The target is a phospholipid/glycerol acyltransferase domain-containing protein from Protochlamydia.

Target sequence: MNPLYRFSNFILRLGFRFFYHFRLFGKENLPTGKSILAPNHTSLMDPPLMMRTTWPEEVHFLAHTHLFTFFSKTLLKAFNAHPTKDLHSFRVLQQLLCQDKKVVIFPEGGISRTGELIPFHTGLARLALRTRSPIIPTYISGTFQAWPRTHSFPSFGHPIVCVFGKPIAIEPFLKSNAKEASQELTTVVRHKIEALKQWSDNGCIGNIPS

Starting binder sequence: SIYDKITPEDRAEAREIFIKIFKVYIKIIEVRDKLLNGDSDDKEKLEKELARLLRKFARLVREFARVVRR

The two are predicted to dock like this:
């Protein structure tokens, strides 16, 4: 494990523990190693939250090169943020998956400005099929209220929920036309995340939707 | 949550201390990066600065813990 990632994760665990009402569900659904975590995206807090929730396993992200003009290269490297000019180009993440690493891809392709789910791109599904990687549908609640895109600083005291759904196996999709398989898998990922959202909105009661 | 168990005044103080902790953390990362990737001309100076920052970090974490336990 990168020592800077470990140190950074300690800071994140401290912050989330003392400044938010944080609840984590479905950690048992995470396989060891190669997998794609697919959370919704409403806040700059979402990558740090994913680092916190997956501890002690490392996760890796893409970050647009614009963020490297605002944040130091050393800080972004400590967060396993890989620079790219194109957030839809997954060559670096493909290499990491082939090395049995865990990656996070936001299927929305950007931060929702309203806090609601926006349309999903098919690139995540295409990568999962190419690398034969399971997809972990993930729902994050509360980070929009804590730090929406329109605010320079986060506010504290908000309830935050992260829920991992059951892994989506990609094997049922391998026999379809590649474009159709990617579209079908994207629809399944969307459906699973919507079910997690409803479960979270209803108070996190009962079994996590499968 | 520990957040709900402390007064609003103590929450504000804890926030200020955490901001200082984060600033020191950034400096620690930057100094360590210079030690690993830079020329050795300033190595002793950078090692002394890193030790100073680590001591400051430890003091701030203890101060933070004291405030949130009130």
């Amino acid at each position: 494990m990168n020592p800077l990632y470990r140190f950074s994760n300690f800071i994140l665990r401290l912050g989330f523990r003392f400044f938010y009402h944080f609840r984590l569900f479905g950690k048992e659904n995470l396989p060891t190693g190669k997998s794609i975590l697919a959370p919704n995206h409403t806040s700059l807090m979402d990558p740090p939250l994913m680092m916190r929730t997956t501890w002690p396993e490392e996760v890796h992200f893409l970050a647009h090169t614009h963020l490297f003009t605002f944040f130091s290269k050393t800080l972004l490297k400590a967060f396993n943020a890989h620079p790219t000019k194109d957030l839809h180009s997954f060559r670096v993440l493909q290499q990491l998956l082939c090395q049995d690493k865990k990656v996070v891809i936001f299927p929305e392709g950007g931060i929702s400005r309203t806090g609601e789910l926006i349309p999903f791109h098919t690139g995540l599904a295409r990568l999962a099929l190419r690398t034969r990687s399971p997809i972990i549908p993930t729902y994050i609640s509360g980070t929009f209220q804590a730090w929406p895109r329109t605010h320079s600083f986060p506010s504290f005291g908000h309830p935050i929920v992260c829920v991992f759904g059951k892994p989506i196996a990609i094997e049922p999709f391998l026999k379809s036309n590649a474009k159709e398989a990617s579209q079908e898998l994207t629809t399944v990922v969307r459906h699973k995340i919507e079910a997690l959202k409803q479960w979270s909105d209803n108070g996190c009661i009962g079994n996590i939707p499968s | 949550s520990i957040y709900d168990k402390i007064t609003p005044e103590d929450r504000a103080e804890a926030r200020e201390i955490f901001i200082k902790i984060f600033k020191v953390y950034i400096k620690i990362i930057e100094v360590r990066d210079k030690l690993l990737n830079g020329d050795s001309d300033d190595k002793e100076k950078l090692e002394k600065e890193l030790a100073r920052l680590l001591r400051k970090f430890a003091r701030l974490v203890r101060e933070f813990a004291r405030v949130v336990r009130r």

All structures and binding effects described here are computed predictions, not experimental measurements.

## Mutant 1

The substitution p.Tyr25Val is predicted to render the binder less potent. In the starting design, Tyr25 on helix 1 lies against target Phe7, Ser8, Ile11 and Leu75 and hydrogen-bonds to Ser8. The mutant has no reliable pose, but valine probably leaves this patch unfilled and cannot form the bond. The starting sequence remains the working design.

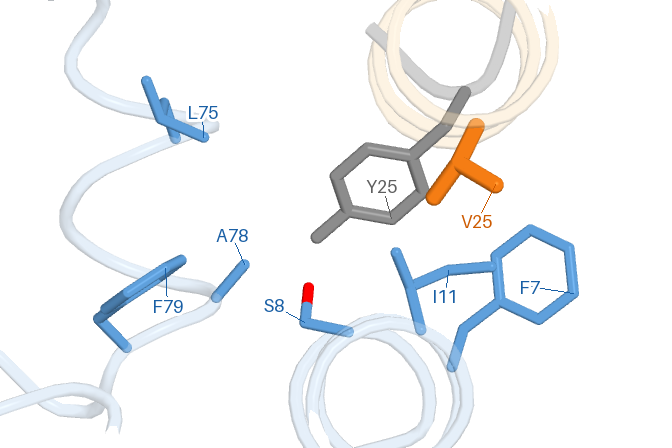
Binder p.Tyr25Val, with the old side chain gray, the new one orange, and target Phe7, Ser8, Ile11 and Leu75 blue. In every panel, a dashed line is a polar contact in that particular model; the text goes by what most predictions agree on, which may be fewer bonds.

## Mutant 2

When p.Ser1Trp/p.Ala14Lys is introduced into the working design, predicted binding declines. Binder Ser1, in the N-terminal loop, rests on target His21, while Ala14 on helix 1 grazes target Phe19. Either larger replacement might crowd the interface, but the mutant's placement is uncertain. Neither is kept.

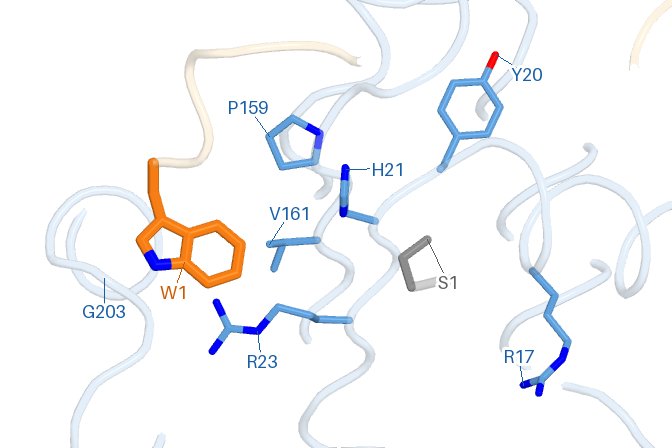
Binder p.Ser1Trp, overlaid on the earlier pose, with target Arg17, Tyr20 and His21.

## Mutant 3

The pair p.Ile29Ser/p.Asp33His makes modelled binding weaker and is discarded. On binder helix 1, Ile29 contacts target Leu4 and Thr74, and Asp33 only brushes that threonine. Serine would offer less nonpolar surface, although no dependable structure confirms this and the histidine may also contribute.

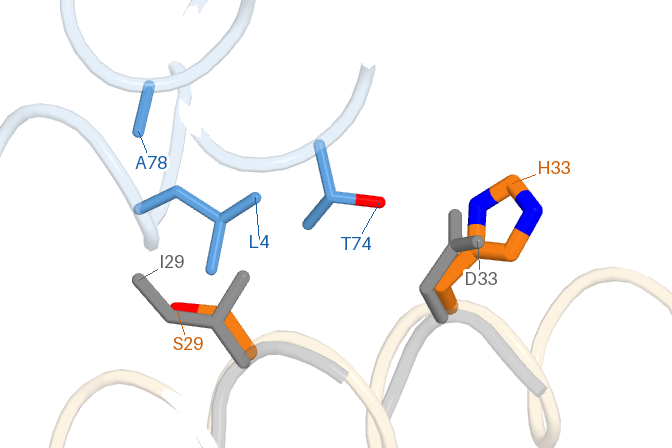
Binder p.Ile29Ser/p.Asp33His with target Leu4, Thr74 and Ala78.

## Mutant 4

The predicted consequence of p.Tyr25Trp is weakened binding, so tyrosine stays. Tryptophan is also aromatic, but it is bulkier and lacks the hydroxyl that bonds to target Ser8. Its contacts are unresolved. Together with valine, it suggests that this site prefers tyrosine's particular size and polar tip.

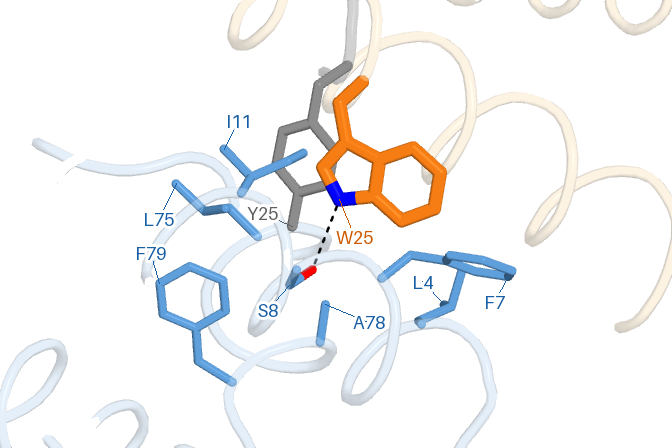
Binder p.Tyr25Trp with target Phe7, Ser8, Ile11 and Leu75.

## Mutant 5

Should p.Tyr3His/p.Phe57Tyr be adopted, the target is expected to be held more weakly. Binder loop residue Tyr3 meets target Phe19, Phe156 and Gly157, while Phe57 on helix 2 sits against target Phe7, Phe10 and Ile11. Burying a hydroxyl in the latter cluster could be costly, but neither substitution is isolated and no clear pose emerges. Both are dropped.

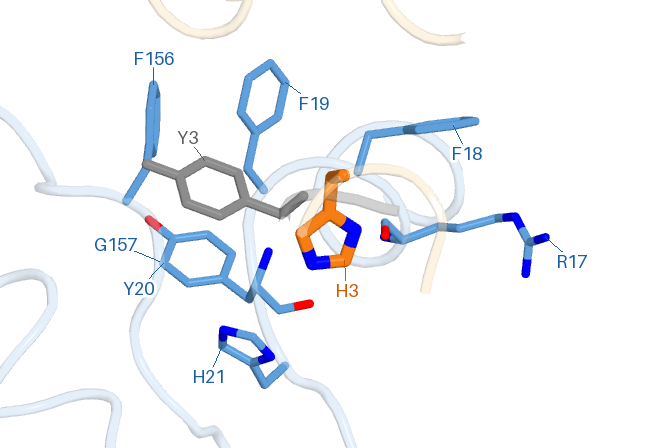
Binder p.Tyr3His, overlaid on the earlier pose, with target Phe19, Phe156 and Gly157.

## Mutant 6

Swapped into the working design, p.Phe22Ala/p.Ile29Gln impairs predicted binding and is not retained. On binder helix 1, Phe22 has only marginal contact with target Ile11, whereas Ile29 engages target Leu4 and Thr74. Both substitutions reduce the helix's hydrophobicity, a plausible cause, though the new geometry is uncertain.

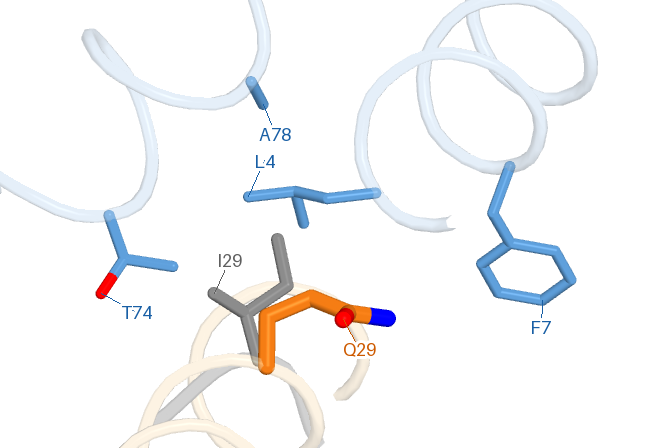
Binder p.Ile29Gln with target Leu4, Phe7 and Thr74.

## Mutant 7

The pair p.Tyr3Ile/p.Ile28Lys is computed to render the binder less potent and is set aside. It removes the loop's aromatic ring and replaces Ile28 of helix 1, which leans on target Phe7. A charge beside that phenylalanine may be unfavorable, but the mutant cannot be placed reliably enough to tell.

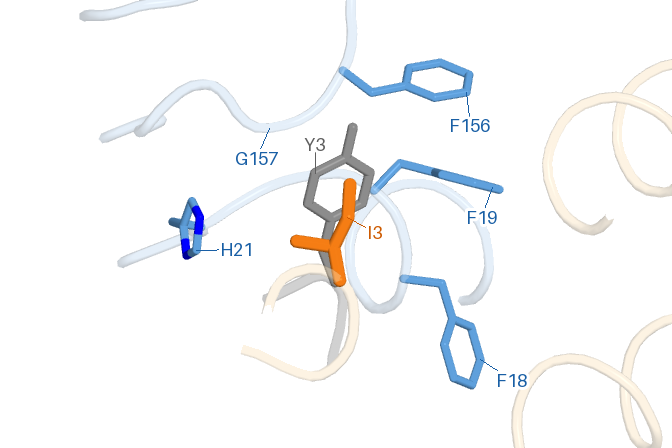
Binder p.Tyr3Ile with target Phe19, Phe156 and Gly157.

## Mutant 8

When p.Ile29Gln/p.Val68Pro is introduced, modelled binding declines. Glutamine again brings a polar group toward target Leu4, and proline may distort the end of binder helix 2, where Val68 touches target Phe18. Without a trustworthy pose, both explanations are tentative. The working design is unchanged.

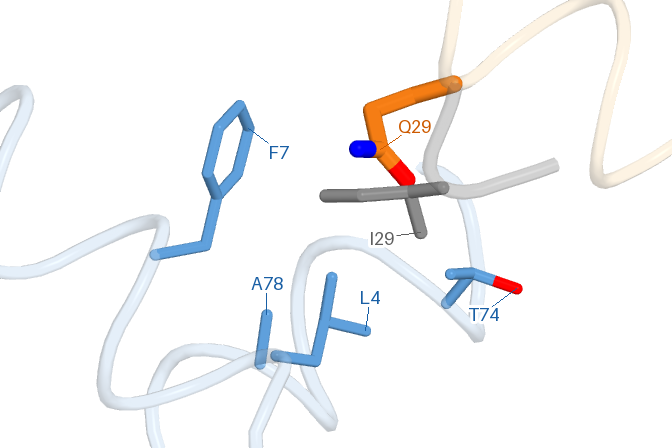
Binder p.Ile29Gln with target Leu4, Thr74 and Ala78.

## Mutant 9

The substitution p.Glu30Asp makes predicted binding essentially no different. Glu30, on binder helix 1, scarcely reaches target Ser72, so shortening it while keeping its charge probably matters little. The mutant's contacts are undetermined, and Glu30 is retained.

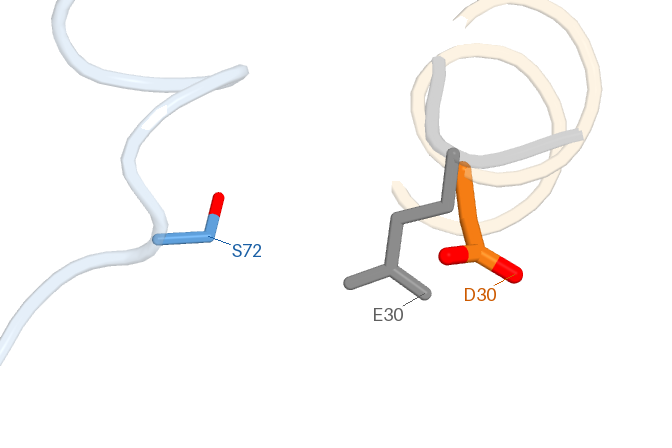
Binder p.Glu30Asp with target Ser72.

## Mutant 10

The computed consequence of p.Tyr3Ile alone is preserved binding. The binder shifts, and position 3 exchanges target Phe19, Phe156 and Gly157 for Arg17 and Phe18. Binder Asp4 loses target His21, but binder Phe18 and Ile29 gain target Ile11 and Leu75, respectively, perhaps in compensation. This tolerance points to p.Ile28Lys as the likelier liability in mutant 7. Tyr3 stays.

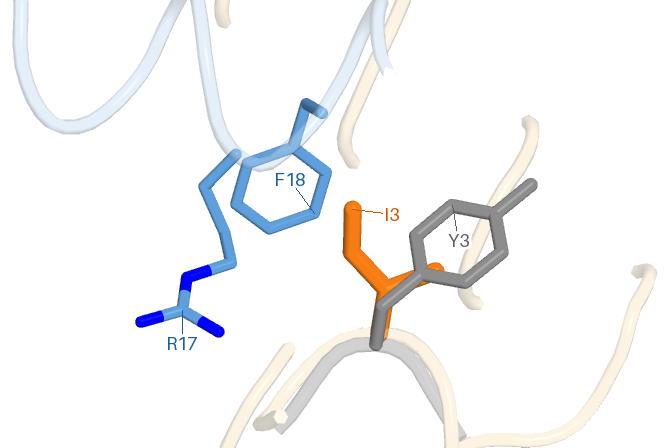
Binder p.Tyr3Ile, with the old binder overlaid on the new pose, and target Arg17 and Phe18.

## Mutant 11

Should p.Asp4His be adopted, the target is predicted to be held about equally tightly. Binder loop residue Asp4 touches and hydrogen-bonds to target His21. Histidine is also polar and might serve similarly, although its arrangement is unresolved. Asp4 is kept.

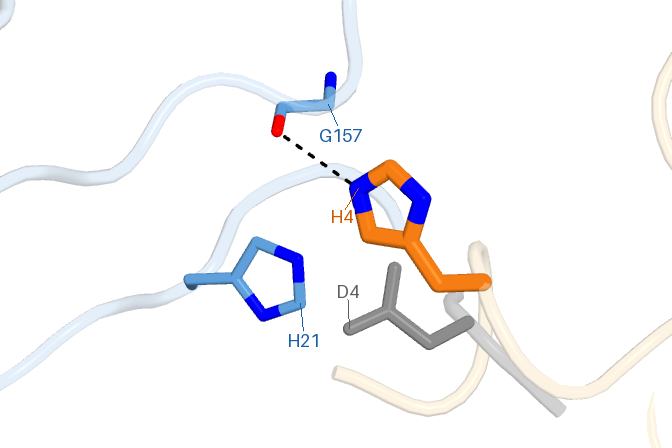
Binder p.Asp4His with target His21 and Gly157.

## Mutant 12

Swapped into the working design, p.Phe18Tyr greatly boosts predicted binding. Phe18 on binder helix 1 lies against target Leu14, Gly15 and Phe19. Tyrosine preserves these contacts, adds target Ile11 and hydrogen-bonds to its backbone. The gain plausibly comes from a hydroxyl that finds a partner while the ring stays packed.

Elsewhere, binder Ile6 gains target Phe18, and binder Ala14 and Arg15 settle against target Phe19. Binder Asp4 loses its packing with target His21 but keeps the hydrogen bond. This mutant becomes the working design.

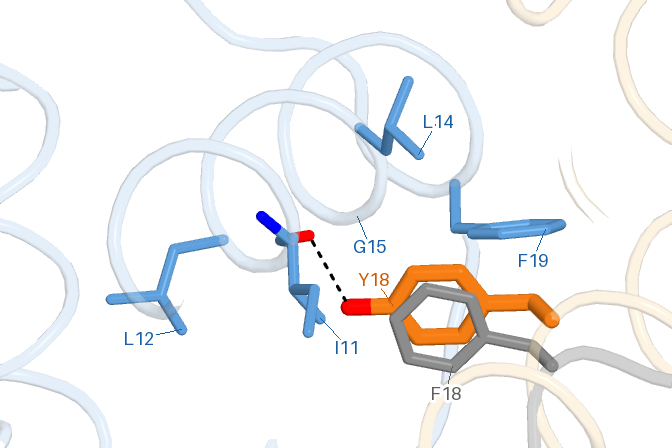
Binder p.Phe18Tyr with target Ile11, Leu14, Gly15 and Phe19.

## Mutant 13

The substitution p.Phe64Tyr is predicted to render the binder far less potent and is rejected. Phe64 on binder helix 2 nestles against target Phe18 and Phe19. No credible pose is obtained, but a hydroxyl among these rings may be shielded from water without the bonding partner it finds at binder position 18.

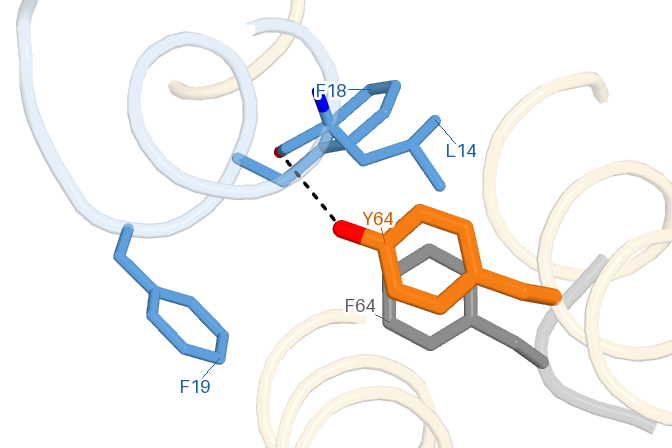
Binder p.Phe64Tyr with target Leu14, Phe18 and Phe19.

## Mutant 14

When p.Ile2Asp/p.Arg32Leu is introduced into the working design, predicted binding improves greatly. In the binder's loop, Asp2 keeps isoleucine's contacts with target Arg17 and Phe18, and adds a salt bridge and a backbone-to-backbone hydrogen bond with the positively charged Arg17. Binder Ser1 now touches target Phe22 and bonds to the backbones of target Tyr20 and Phe22.

On helix 1, Arg32 rests on target Leu4, whereas Leu32 only skims target Leu4 and Thr74. The new contacts suggest a better-anchored N-terminus, but the two substitutions' contributions cannot be separated. Both are carried forward.

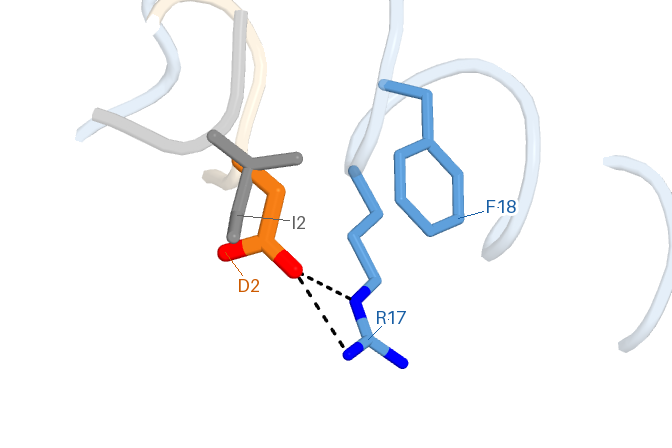
Binder p.Ile2Asp with target Arg17 and Phe18.

## Mutant 15

The substitution p.Asp4Leu makes modelled binding much weaker. Leucine cannot hydrogen-bond to target His21 and instead touches target Gly157. Binder Tyr3 and Ala14 gain contacts, but Ser1 loses its hold on target Tyr20 and Phe22. Since histidine is tolerated in the starting design, a polar residue here may help position the loop. Asp4 remains.

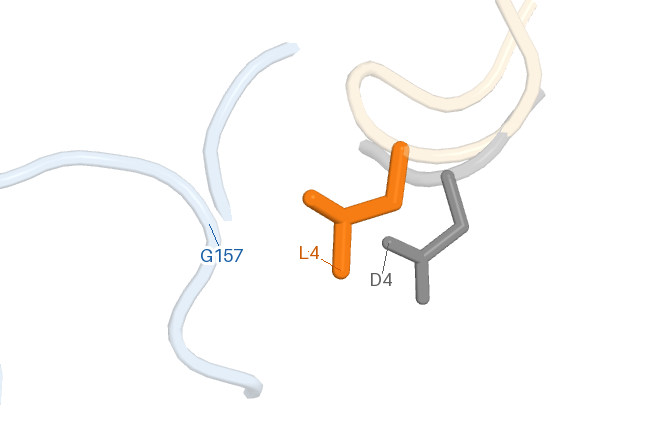
Binder p.Asp4Leu, with the old binder overlaid on the new pose, and target Gly157.

## Mutant 16

The predicted consequence of p.Asp2Asn/p.Tyr18His is greatly weakened binding. The binder shifts, and its uncharged Asn2 loses the salt bridge to target Arg17 and makes no persistent contact. Binder His18 meets target Phe19 and Pro154 but lacks tyrosine's bond to target Ile11, and binder Ser1 loses its bonds to the target backbone. Either substitution could be responsible, and neither is kept.

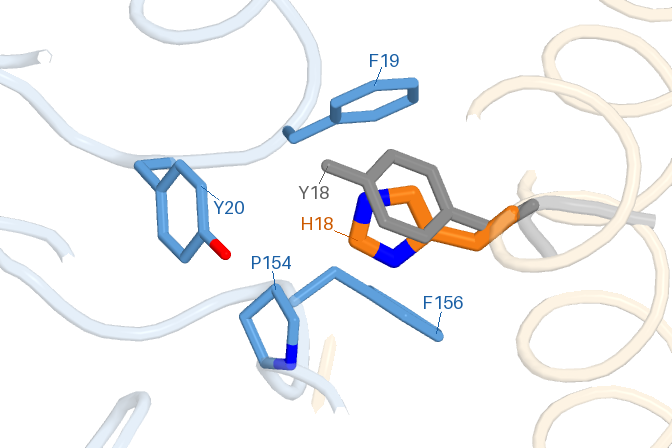
Binder p.Tyr18His, with the old binder overlaid on the new pose, and target Phe19, Pro154 and Phe156.

## Final design

The best design is mutant 14, which carries p.Ile2Asp/p.Phe18Tyr/p.Arg32Leu and is predicted to bind far better than the starting binder.

Final sequence: SDYDKITPEDRAEAREIYIKIFKVYIKIIEVLDKLLNGDSDDKEKLEKELARLLRKFARLVREFARVVRR

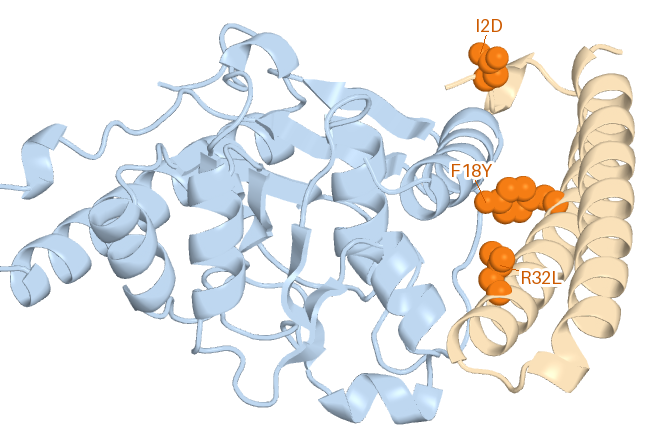
The final complex, with the target pale blue, the binder pale orange and side chains that differ from the start as orange spheres.

## What the predictions favor

The predictions favor nonpolar coverage of the target helix bearing Phe7, Phe10, Ile11, Leu14 and Phe18, with hydroxyls placed where they have partners. Binder positions 18 and 25 suit tyrosine, which bonds to the target's Ile11 backbone and Ser8, respectively. Position 64 prefers phenylalanine. Paired substitutions suggest, less firmly, keeping binder Ile28, Ile29, Phe57 and Val68 hydrophobic.

In the binder's N-terminal loop, the favored arrangement is polar: Ser1 bonds to the target backbone, Asp2 pairs with target Arg17, and Asp4 bonds to target His21. Binder positions 3 and 30 show some tolerance. The clearest changes to avoid are valine or tryptophan at position 25, an added hydroxyl at position 64, and nonpolar leucine at position 4.